Tuning an antibody Fv against Corynebacterium glutamicum Cgl0243

The target was the nucleoid-associated protein Cgl0243/cg0297, or possibly one domain of it: MTQPDMSQILAQAQQMQAQLQAAQQEILATTVVGNAGNGLVTVTMAGNGEVSAVTVDPKVVDPEDVETLQDLLLGAFKDAHNKVANVAEEKMGPLSQGMGGLF

The starting Fv was: VH: QVQLVQSGGEVKKPGASVKVSCKASGYTFTDYIISWVRQAPGQGLEWMGWINPKNGESKYAQKVQGRVSMTIDTHTSTANMELRSLRSDDTAVYYCAKGGSLKDKFGSKGDLSVWGQGTTVTVSS VL: DVVMTQSPLSLPVTLGQPASISCRSSQSLQIGIYPDPLSWFQQRPGQSPRRLIYKASTRDSGVPDRFSGSGSGTDFTLKISRVEAEDVGVYYCMQSLYFPVTFGGGTKVEIK

A model of the two together, with the target as the first chain:
Amino acid sequence: MTQPDMSQILAQAQQMQAQLQAAQQEILATTVVGNAGNGLVTVTMAGNGEVSAVTVDPKVVDPEDVETLQDLLLGAFKDAHNKVANVAEEKMGPLSQGMGGLF
Amino acid sequence: QVQLVQSGGEVKKPGASVKVSCKASGYTFTDYIISWVRQAPGQGLEWMGWINPKNGESKYAQKVQGRVSMTIDTHTSTANMELRSLRSDDTAVYYCAKGGSLKDKFGSKGDLSVWGQGTTVTVSS
Amino acid sequence: DVVMTQSPLSLPVTLGQPASISCRSSQSLQIGIYPDPLSWFQQRPGQSPRRLIYKASTRDSGVPDRFSGSGSGTDFTLKISRVEAEDVGVYYCMQSLYFPVTFGGGTKVEIK
């Protein structure tokens, strides 16, 4: 083992750790809004999955049709979850390419 | 039926080399990472490195960098690990392990789902 | 390197009683909503390690439901709801997010 090889390996490891930590911070700082029914129901979600707000348009609040409200709520939560997952994929994608598939 | 079968134990002198083989069966060999882990007598587990069996790319832990070579033979579904310039503190049981899928993301590739039976390497003068 | 710290190092337990093992990571393993890449292994005397839990809380195939994993970020726990004689061995946590992959120091579970 030579000095240059050790230095290059250490530098690459430190860069990868810093990039991963930065991506973790960017993902945690993300807030998304999932919606269903063109905004009839919205869910505000942080990058770690914590929900901070839910909005429901009064015209979908019908005691005789609770199923539609439940479906819209489920759709809004799923949409928010997918948006947060996509942010994680976008922030981590460059790191995966640089690792030759080992990341 | 996933199985990793390793070569037999070896006794080596300091300065020699050892090659441990790991034959995989029961899954598509080229779709999953192979990792190597060792365990000195009475000690915990120490990760040595991993190899992508599809393209042959490998990464090694710093402690063994420069002394280790990990290789793949896709025809026989066999992973090999060679450790050179052996020292007495290389005495350990050496394990191969099936990692995560090459399609897995965000740390799942580095998991260790199935382990070989282990190969004891004893380095003594 | 990410340091994985387990406690306790030795865990004498009474048969049929619960057991709990702690694992702490020196770096957060959280990656948004993706499962934390934290695994638990059991090594019975004289045997190879066996994976019990992966992705922090997912039980591996064939693992009894008395084993459960929990936690996120830096703090993780393996629980055995009712210890059986076959649970004797050393338990290791492992993180696979940061290079190099690192293990905890192990927790030896014994029947008292």
């Amino acid at each position: 083992m030579t000095q240059p090889d050790m230095s290059q390996i250490l530098a690459q490891a430190q860069q990868m750790q810093a990039q991963l930590q930065a991506a973790q911070q960017e993902i945690l700082a993300t807030t998304v809004v999932g919606n269903a029914g063109n905004g009839l129901v919205t869910v505000t979600m942080a990058g770690n999955g914590e929900v901070s707000a839910v909005t429901v348009d009064p015209k979908v609040v019908d005691p005789e049709d609770v199923e539609t409200l439940q479906d819209l709520l489920l759709g809004a939560f799923k949409d928010a979850h997918n948006k947060v997952a996509n942010v994680a994929e976008e922030k981590m994608g460059p790191l995966s390419q640089g690792m030759g598939g080992l990341f | 039926q996933v199985q990793l079968v390793q070569s037999g134990g070896e006794v080596k002198k300091p300065g020699a080399s050892v090659k441990v083989s790991c034959k995989a069966s029961g899954y598509t060999f080229t779709d999953y990472i192979i990792s190597w882990v060792r365990q000195a007598p009475g000690q915990g587990l120490e990760w040595m490195g991993w190899i992508n069996p599809k393209n042959g790319e490998s990464k090694y832990a710093q402690k063994v960098q420069g002394r280790v070579s990990m290789t793949i033979d896709t025809h026989t579904s066999t992973a090999n690990m060679e450790l050179r310039s052996l020292r007495s503190d290389d005495t350990a049981v050496y394990y191969c392990a099936k990692g995560g899928s090459l399609k897995d993301k965000f740390g799942s590739k580095g998991d260790l789902s199935v382990w070989g039976q282990g190969t004891t390497v004893t380095v003594s003068s | 390197d990410v340091v994985m710290t387990q406690s306790p190092l030795s865990l004498p337990v009474t048969l049929g009683q619960p057991a709990s093992i702690s694992c702490r990571s020196s770096q957060s393993l959280q990656i948004g909503i993706y499962p934390d890449p934290l695994s638990w292994f059991q090594q019975r005397p004289g045997q190879s390690p066996r994976r019990l839990i992966y992705k922090a809380s997912t039980r591996d195939s064939g693992v009894p439901d008395r084993f459960s994993g929990s936690g996120s970020g830096t703090d993780f726990t393996l629980k055995i709801s009712r210890v059986e004689a076959e649970d004797v061995g050393v338990y290791y946590c492992m993180q696979s997010l940061y290079f190099p992959v690192t293990f905890g120091g192990g927790t030896k579970v014994e029947i008292k």

The site combined two helical stretches of the target, around Q17 to Q24 and H81 to M92, with a loop at its C-terminal tail. VL CDR1 lay against both stretches, VL CDR3 against the first, and VH CDR2 and CDR3 reached the tail, with the latter also meeting E89 and M92. Numbering is sequential along each chain, and residues without a VH or VL label belong to the target. All structures and changes in binding here were predicted, not measured.

The first mutant combined VL I31→S, L97→E, Y98→S and F99→N, and was predicted to perform far worse than the starting design. VL I31 had packed on M92, VL L97 on L20, and VL Y98 along Q17, L20 and Q21 with a hydrogen bond to Q24; VL F99 only grazed Q17. No reliable pose remained. Stripping away so much nonpolar surface probably did the damage, though no single substitution could be blamed.

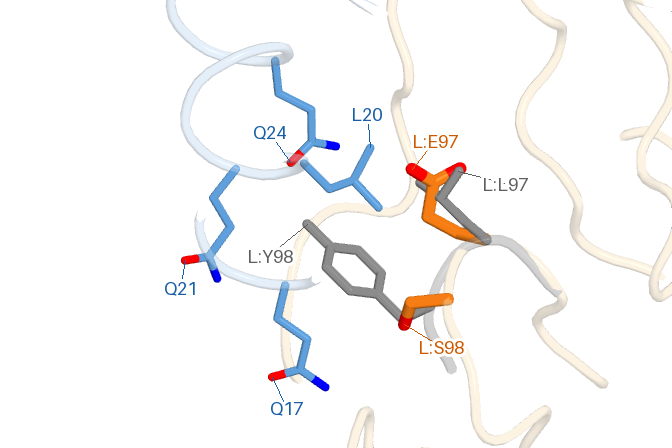
VL Y98→S and L97→E laid onto the earlier pose near Q17, L20, Q21 and Q24, with old side chains gray, new ones orange and target residues blue. Throughout, dashed lines are the polar contacts of just the one model drawn; the text follows the consensus of the predictions, so the two can differ.

The VH F106→T mutant also performed far worse in the prediction. The phenylalanine had rested on E89 and M92, and with threonine the Fv could not be placed confidently. In this background, the smaller side chain apparently could not make up for the lost ring.

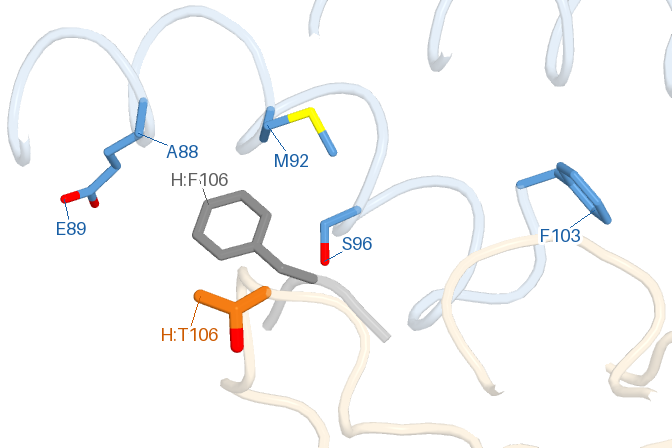
VH F106→T with target A88, E89, M92, S96 and F103.

Next came VL I33→T, and the predicted outcome was a decline. The isoleucine had packed against H81, V84 and A85, while the mutant had no dependable pose. Threonine keeps the β-branch but brings a hydroxyl, which likely suited this largely nonpolar patch poorly.

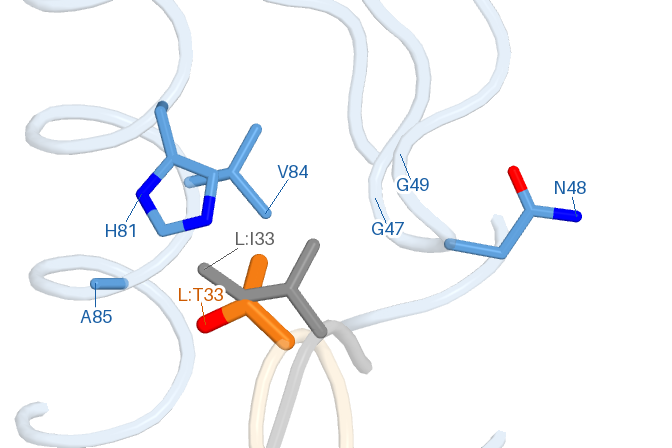
VL I33→T laid onto the earlier pose beside target H81, V84 and A85.

With VL G32→I, the Fv was expected to grip the target far less well. The glycine had just brushed I27, G47 and N48, and the mutant's placement was uncertain. There may have been no room for a side chain, or the loop may have needed glycine's backbone freedom.

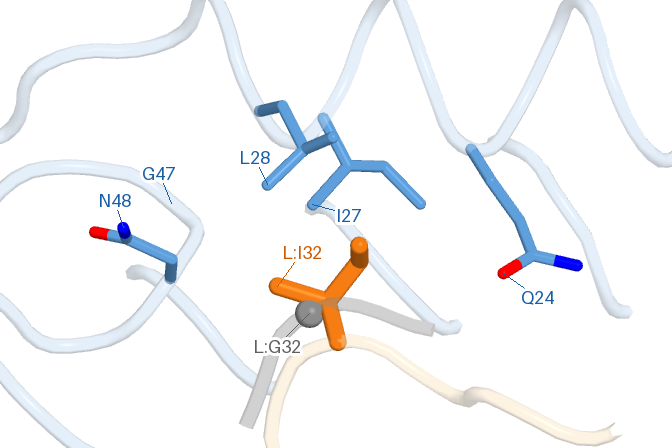
VL G32→I with target I27, G47 and N48.

VL Y34→L was predicted to help binding, and this mutant became the incumbent. The tyrosine had packed on A85 and A88 and hydrogen-bonded to E89; leucine gave up that bond and packed on all three. A compact aliphatic side chain plausibly fitted the alanine-rich helix face better. The heavy chain shifted too: VH I33 gained G100 and VH F106 traded E89 for S96, while VH W50 lost its packing on L102 and VH K59 on M99.

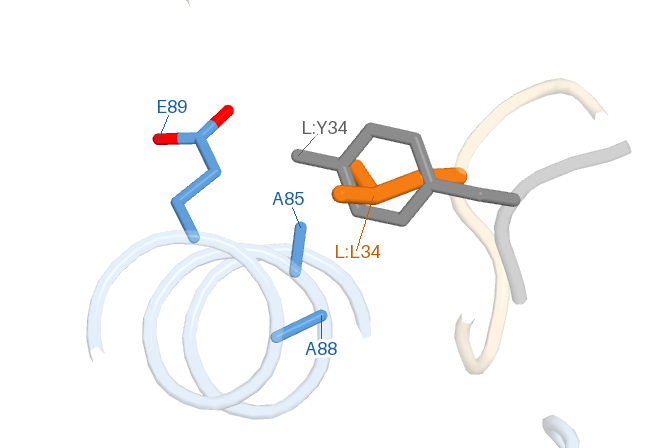
VL Y34→L with target A85, A88 and E89.

The mutant carrying VH G100→S and L102→I with VL G32→A and L97→K looked, as modelled, like a large step backward. Neither VH position had made steady contact, and no convincing pose emerged. Suspicion fell on the loss of VL G32 and on a charge where VL L97 had met L20, but the effects could not be separated.

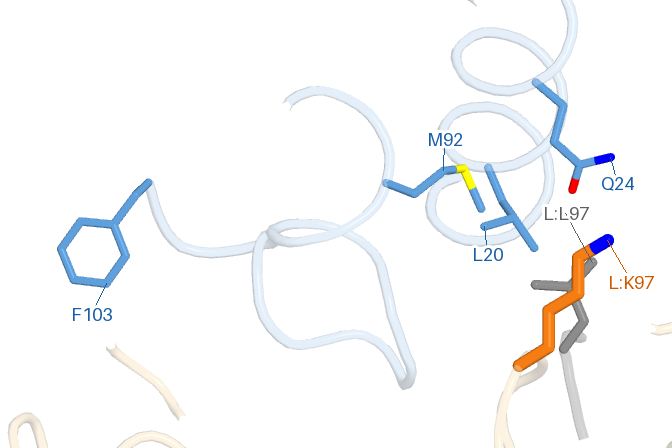
VL L97→K with target L20, Q24, M92 and F103.

The combination of VH L102→Q and D111→F with VL G32→Y and L97→N was computed to perform far worse than the incumbent, again without a trustworthy pose. Of the VH pair, only VH D111 had touched the target, lightly, at L102. The likelier causes were a bulky ring replacing the VL glycine and a polar amide replacing the leucine on L20.

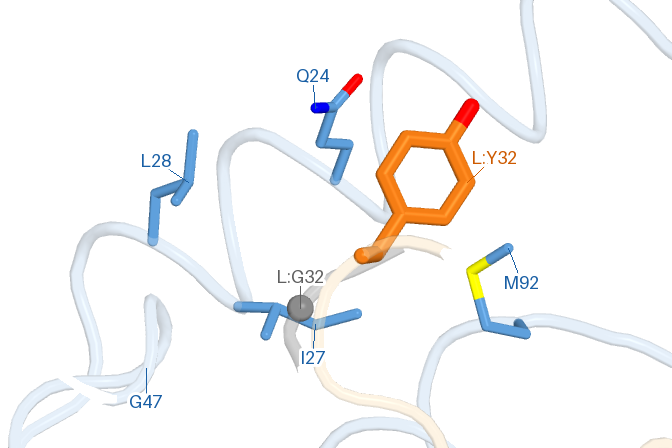
VL G32→Y with target Q24, I27, L28 and G47.

A mutant with VL S28→D, L29→Y, G32→D and S96→A performed far worse in the model. VL S28 had hydrogen-bonded to Q24 through its backbone, and the other three had made only glancing contacts. The pose became unreliable, perhaps because three substitutions in CDR1 disturbed the loop shape that presented that backbone.

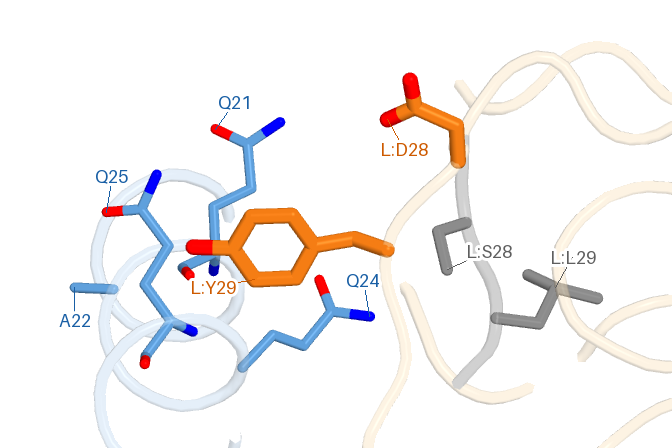
VL L29→Y and S28→D laid onto the earlier pose near target Q21, A22, Q24 and Q25.

The next substitution was VL L34→K, and predicted binding fell steeply. Leucine had covered A85, A88 and E89. Lysine might in principle have paired with E89, but no confident pose supported that, and a charge against two alanines was probably too costly.

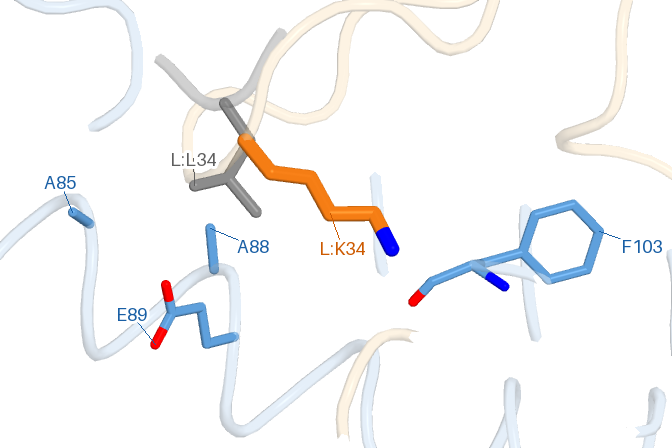
VL L34→K laid onto the earlier pose by target A85, A88 and E89.

With VH K105→N, G107→I and D111→I plus VL I31→M, the modelled grip was weaker. VL M31 kept M92 and added F103, VH I111 packed on L102, and VH F106 gained G93. Against that, the backbone hydrogen bond from VH G107 to F103 disappeared, as did the light touch of VH K105 on E89 and the packing of VL L97 on L20. The new nonpolar contacts seemingly did not repay those losses.

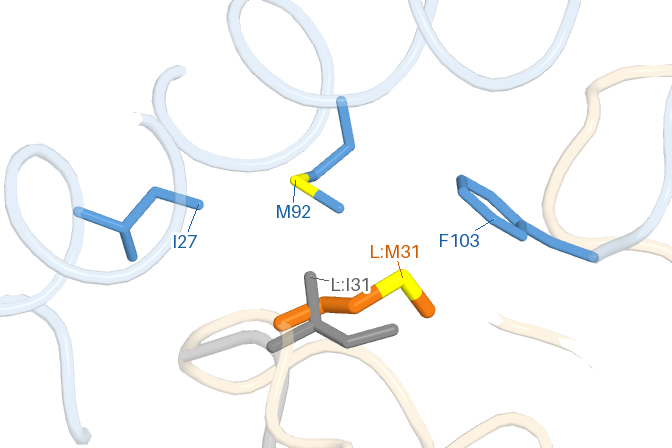
VL I31→M with target I27, M92 and F103.

VH K59→S was predicted to hinder binding. In the incumbent the lysine only skimmed G98, and serine made no steady contact. VH W50 gained target L102 and VH L102 gained target G100, while VL L97 slipped off L20. That slip may have mattered, but the local contacts did not explain the decline.

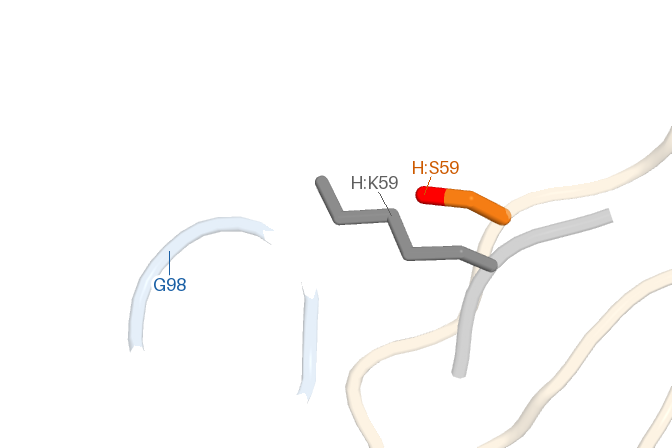
VH K59→S with target G98.

VH F106→D and G107→Y, together with VL S28→F and L97→V, looked like a major setback in the prediction. VH F106 had packed on M92, S96 and F103, VH G107 and VL S28 had made backbone hydrogen bonds to F103 and Q24, and VL L97 had covered L20. With all of these altered and no credible pose, the cause could not be narrowed down.

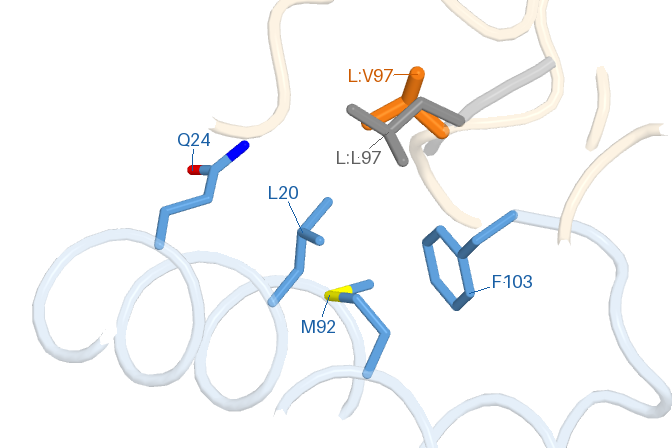
VL L97→V with target L20, Q24, M92 and F103.

The mutant with VH K105→E, F106→G and K109→E and VL Y98→Q was predicted to perform worse than the incumbent. None of the new VH residues held a steady contact, so the packing of VH F106 was gone, and VH I33 also lost G100. VL Q98 retained L20 but not Q17, Q21 or the hydrogen bond to Q24. Losing both aromatic rings was a plausible cause.

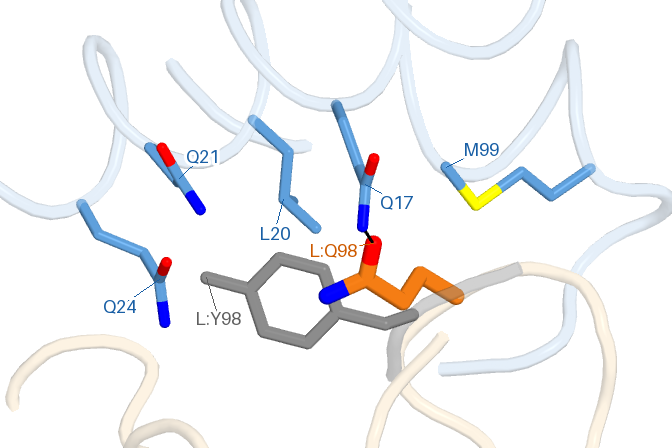
VL Y98→Q with target Q17, L20, Q21 and Q24.

The mutant with VH K103→D, D104→E and F106→T and VL I33→V performed better in the prediction and became the incumbent. VH positions 103 and 104 made no steady contact before or after. VH T106 gave up M92 and S96, kept F103, and hydrogen-bonded to E89 through both backbone and side chain. VL V33 lost N48 but held H81, V84 and A85, consistent with that patch preferring a nonpolar partner. The same threonine had fared badly alone in the starting design, so its effect apparently depended on context, and no one substitution could take the credit.

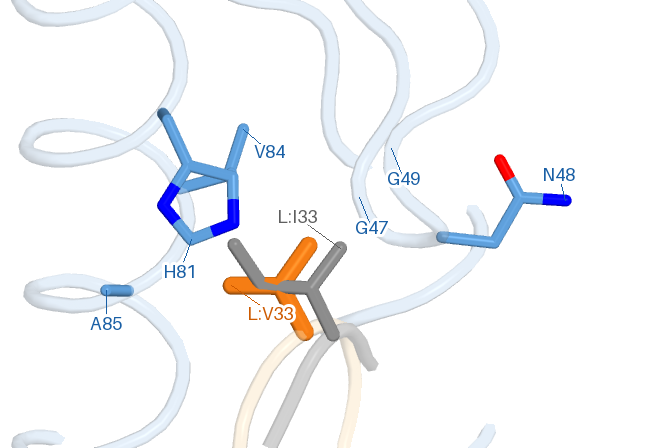
VL I33→V with target N48, H81, V84 and A85.

Then came VH G110→V, and predicted binding improved, so it too was carried forward. The glycine had made no steady contact, whereas valine packed on target L102, probably giving the tail a hydrophobic resting place. VH N52 and E57 gained M99, and VH W50 moved from G100 to G101. This rearrangement cost the packing of VH T106 on F103 and a hydrogen bond from VL S96 to the backbone of target L102.

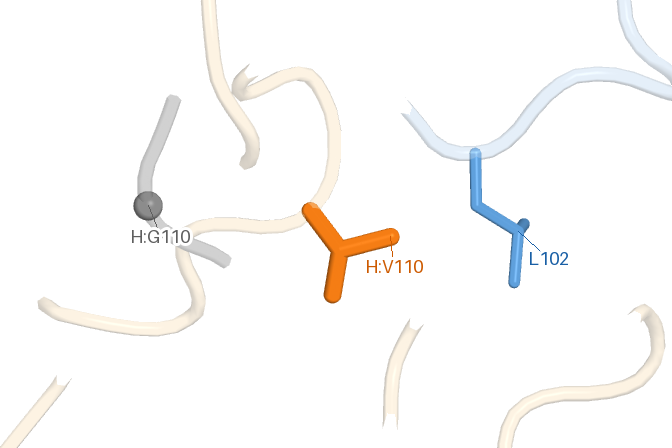
VH G110→V with target L102, the old binder laid onto the new pose.

With VL I31→N, the Fv was expected to hold the target far more weakly. The isoleucine had packed on M92, and the mutant had no reliable pose. An amide of similar size probably made a poor partner for methionine, which fitted the earlier retention of this contact by VL M31.

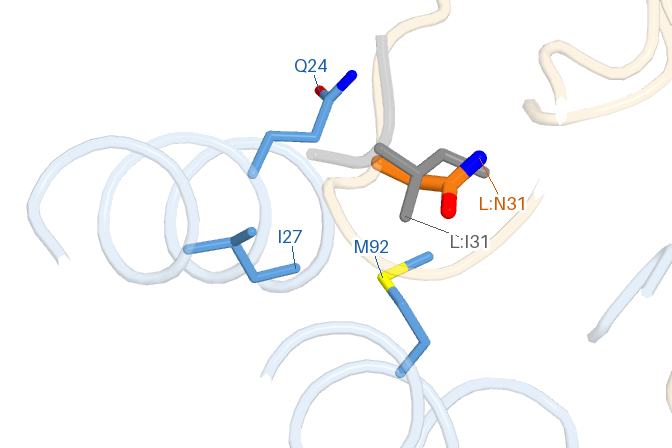
VL I31→N laid onto the earlier pose near target Q24, I27 and M92.

The best design overall carried VH K103→D, D104→E, F106→T and G110→V with VL I33→V and Y34→L. It had a confidently modelled interface and was predicted to bind far better than the start: VH: QVQLVQSGGEVKKPGASVKVSCKASGYTFTDYIISWVRQAPGQGLEWMGWINPKNGESKYAQKVQGRVSMTIDTHTSTANMELRSLRSDDTAVYYCAKGGSLDEKTGSKVDLSVWGQGTTVTVSS VL: DVVMTQSPLSLPVTLGQPASISCRSSQSLQIGVLPDPLSWFQQRPGQSPRRLIYKASTRDSGVPDRFSGSGSGTDFTLKISRVEAEDVGVYYCMQSLYFPVTFGGGTKVEIK

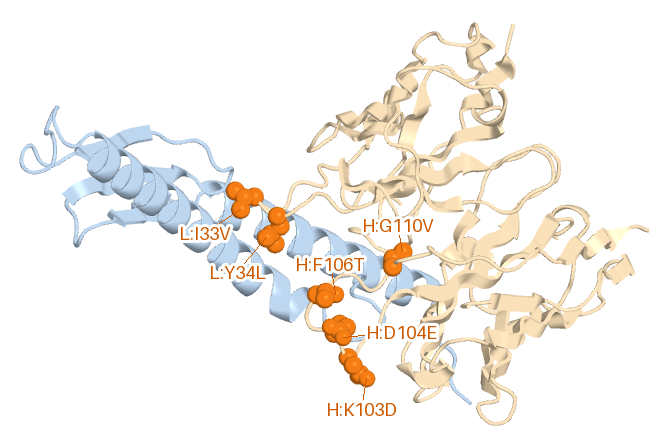
The whole final complex, with the target pale blue, the binder pale orange and side chains that differ from the start as orange spheres.

On the target's later helix, the predictions favored aliphatic side chains: isoleucine at VL 31 against M92, valine or isoleucine at VL 33 against H81, V84 and A85, and leucine at VL 34 against A85, A88 and E89. Polar or charged substitutions there fared badly, as did every mutant that replaced VL G32. Along the earlier helix, the favored designs kept VL L97 on L20, VL Y98 spanning Q17 to Q24, and hydrogen bonds from VL Q27 to Q21 and from the VL S28 and Q30 backbones to Q24, although none of these was tested alone.

At the tail, the predictions favored a nonpolar cradle, with VH V110, VH W50 and VL F99 around target L102, and VH K109 hydrogen-bonding to the target backbone. Shortening VH K59 to serine was disfavored, and the choice at VH 106 appeared to depend on the rest of the design.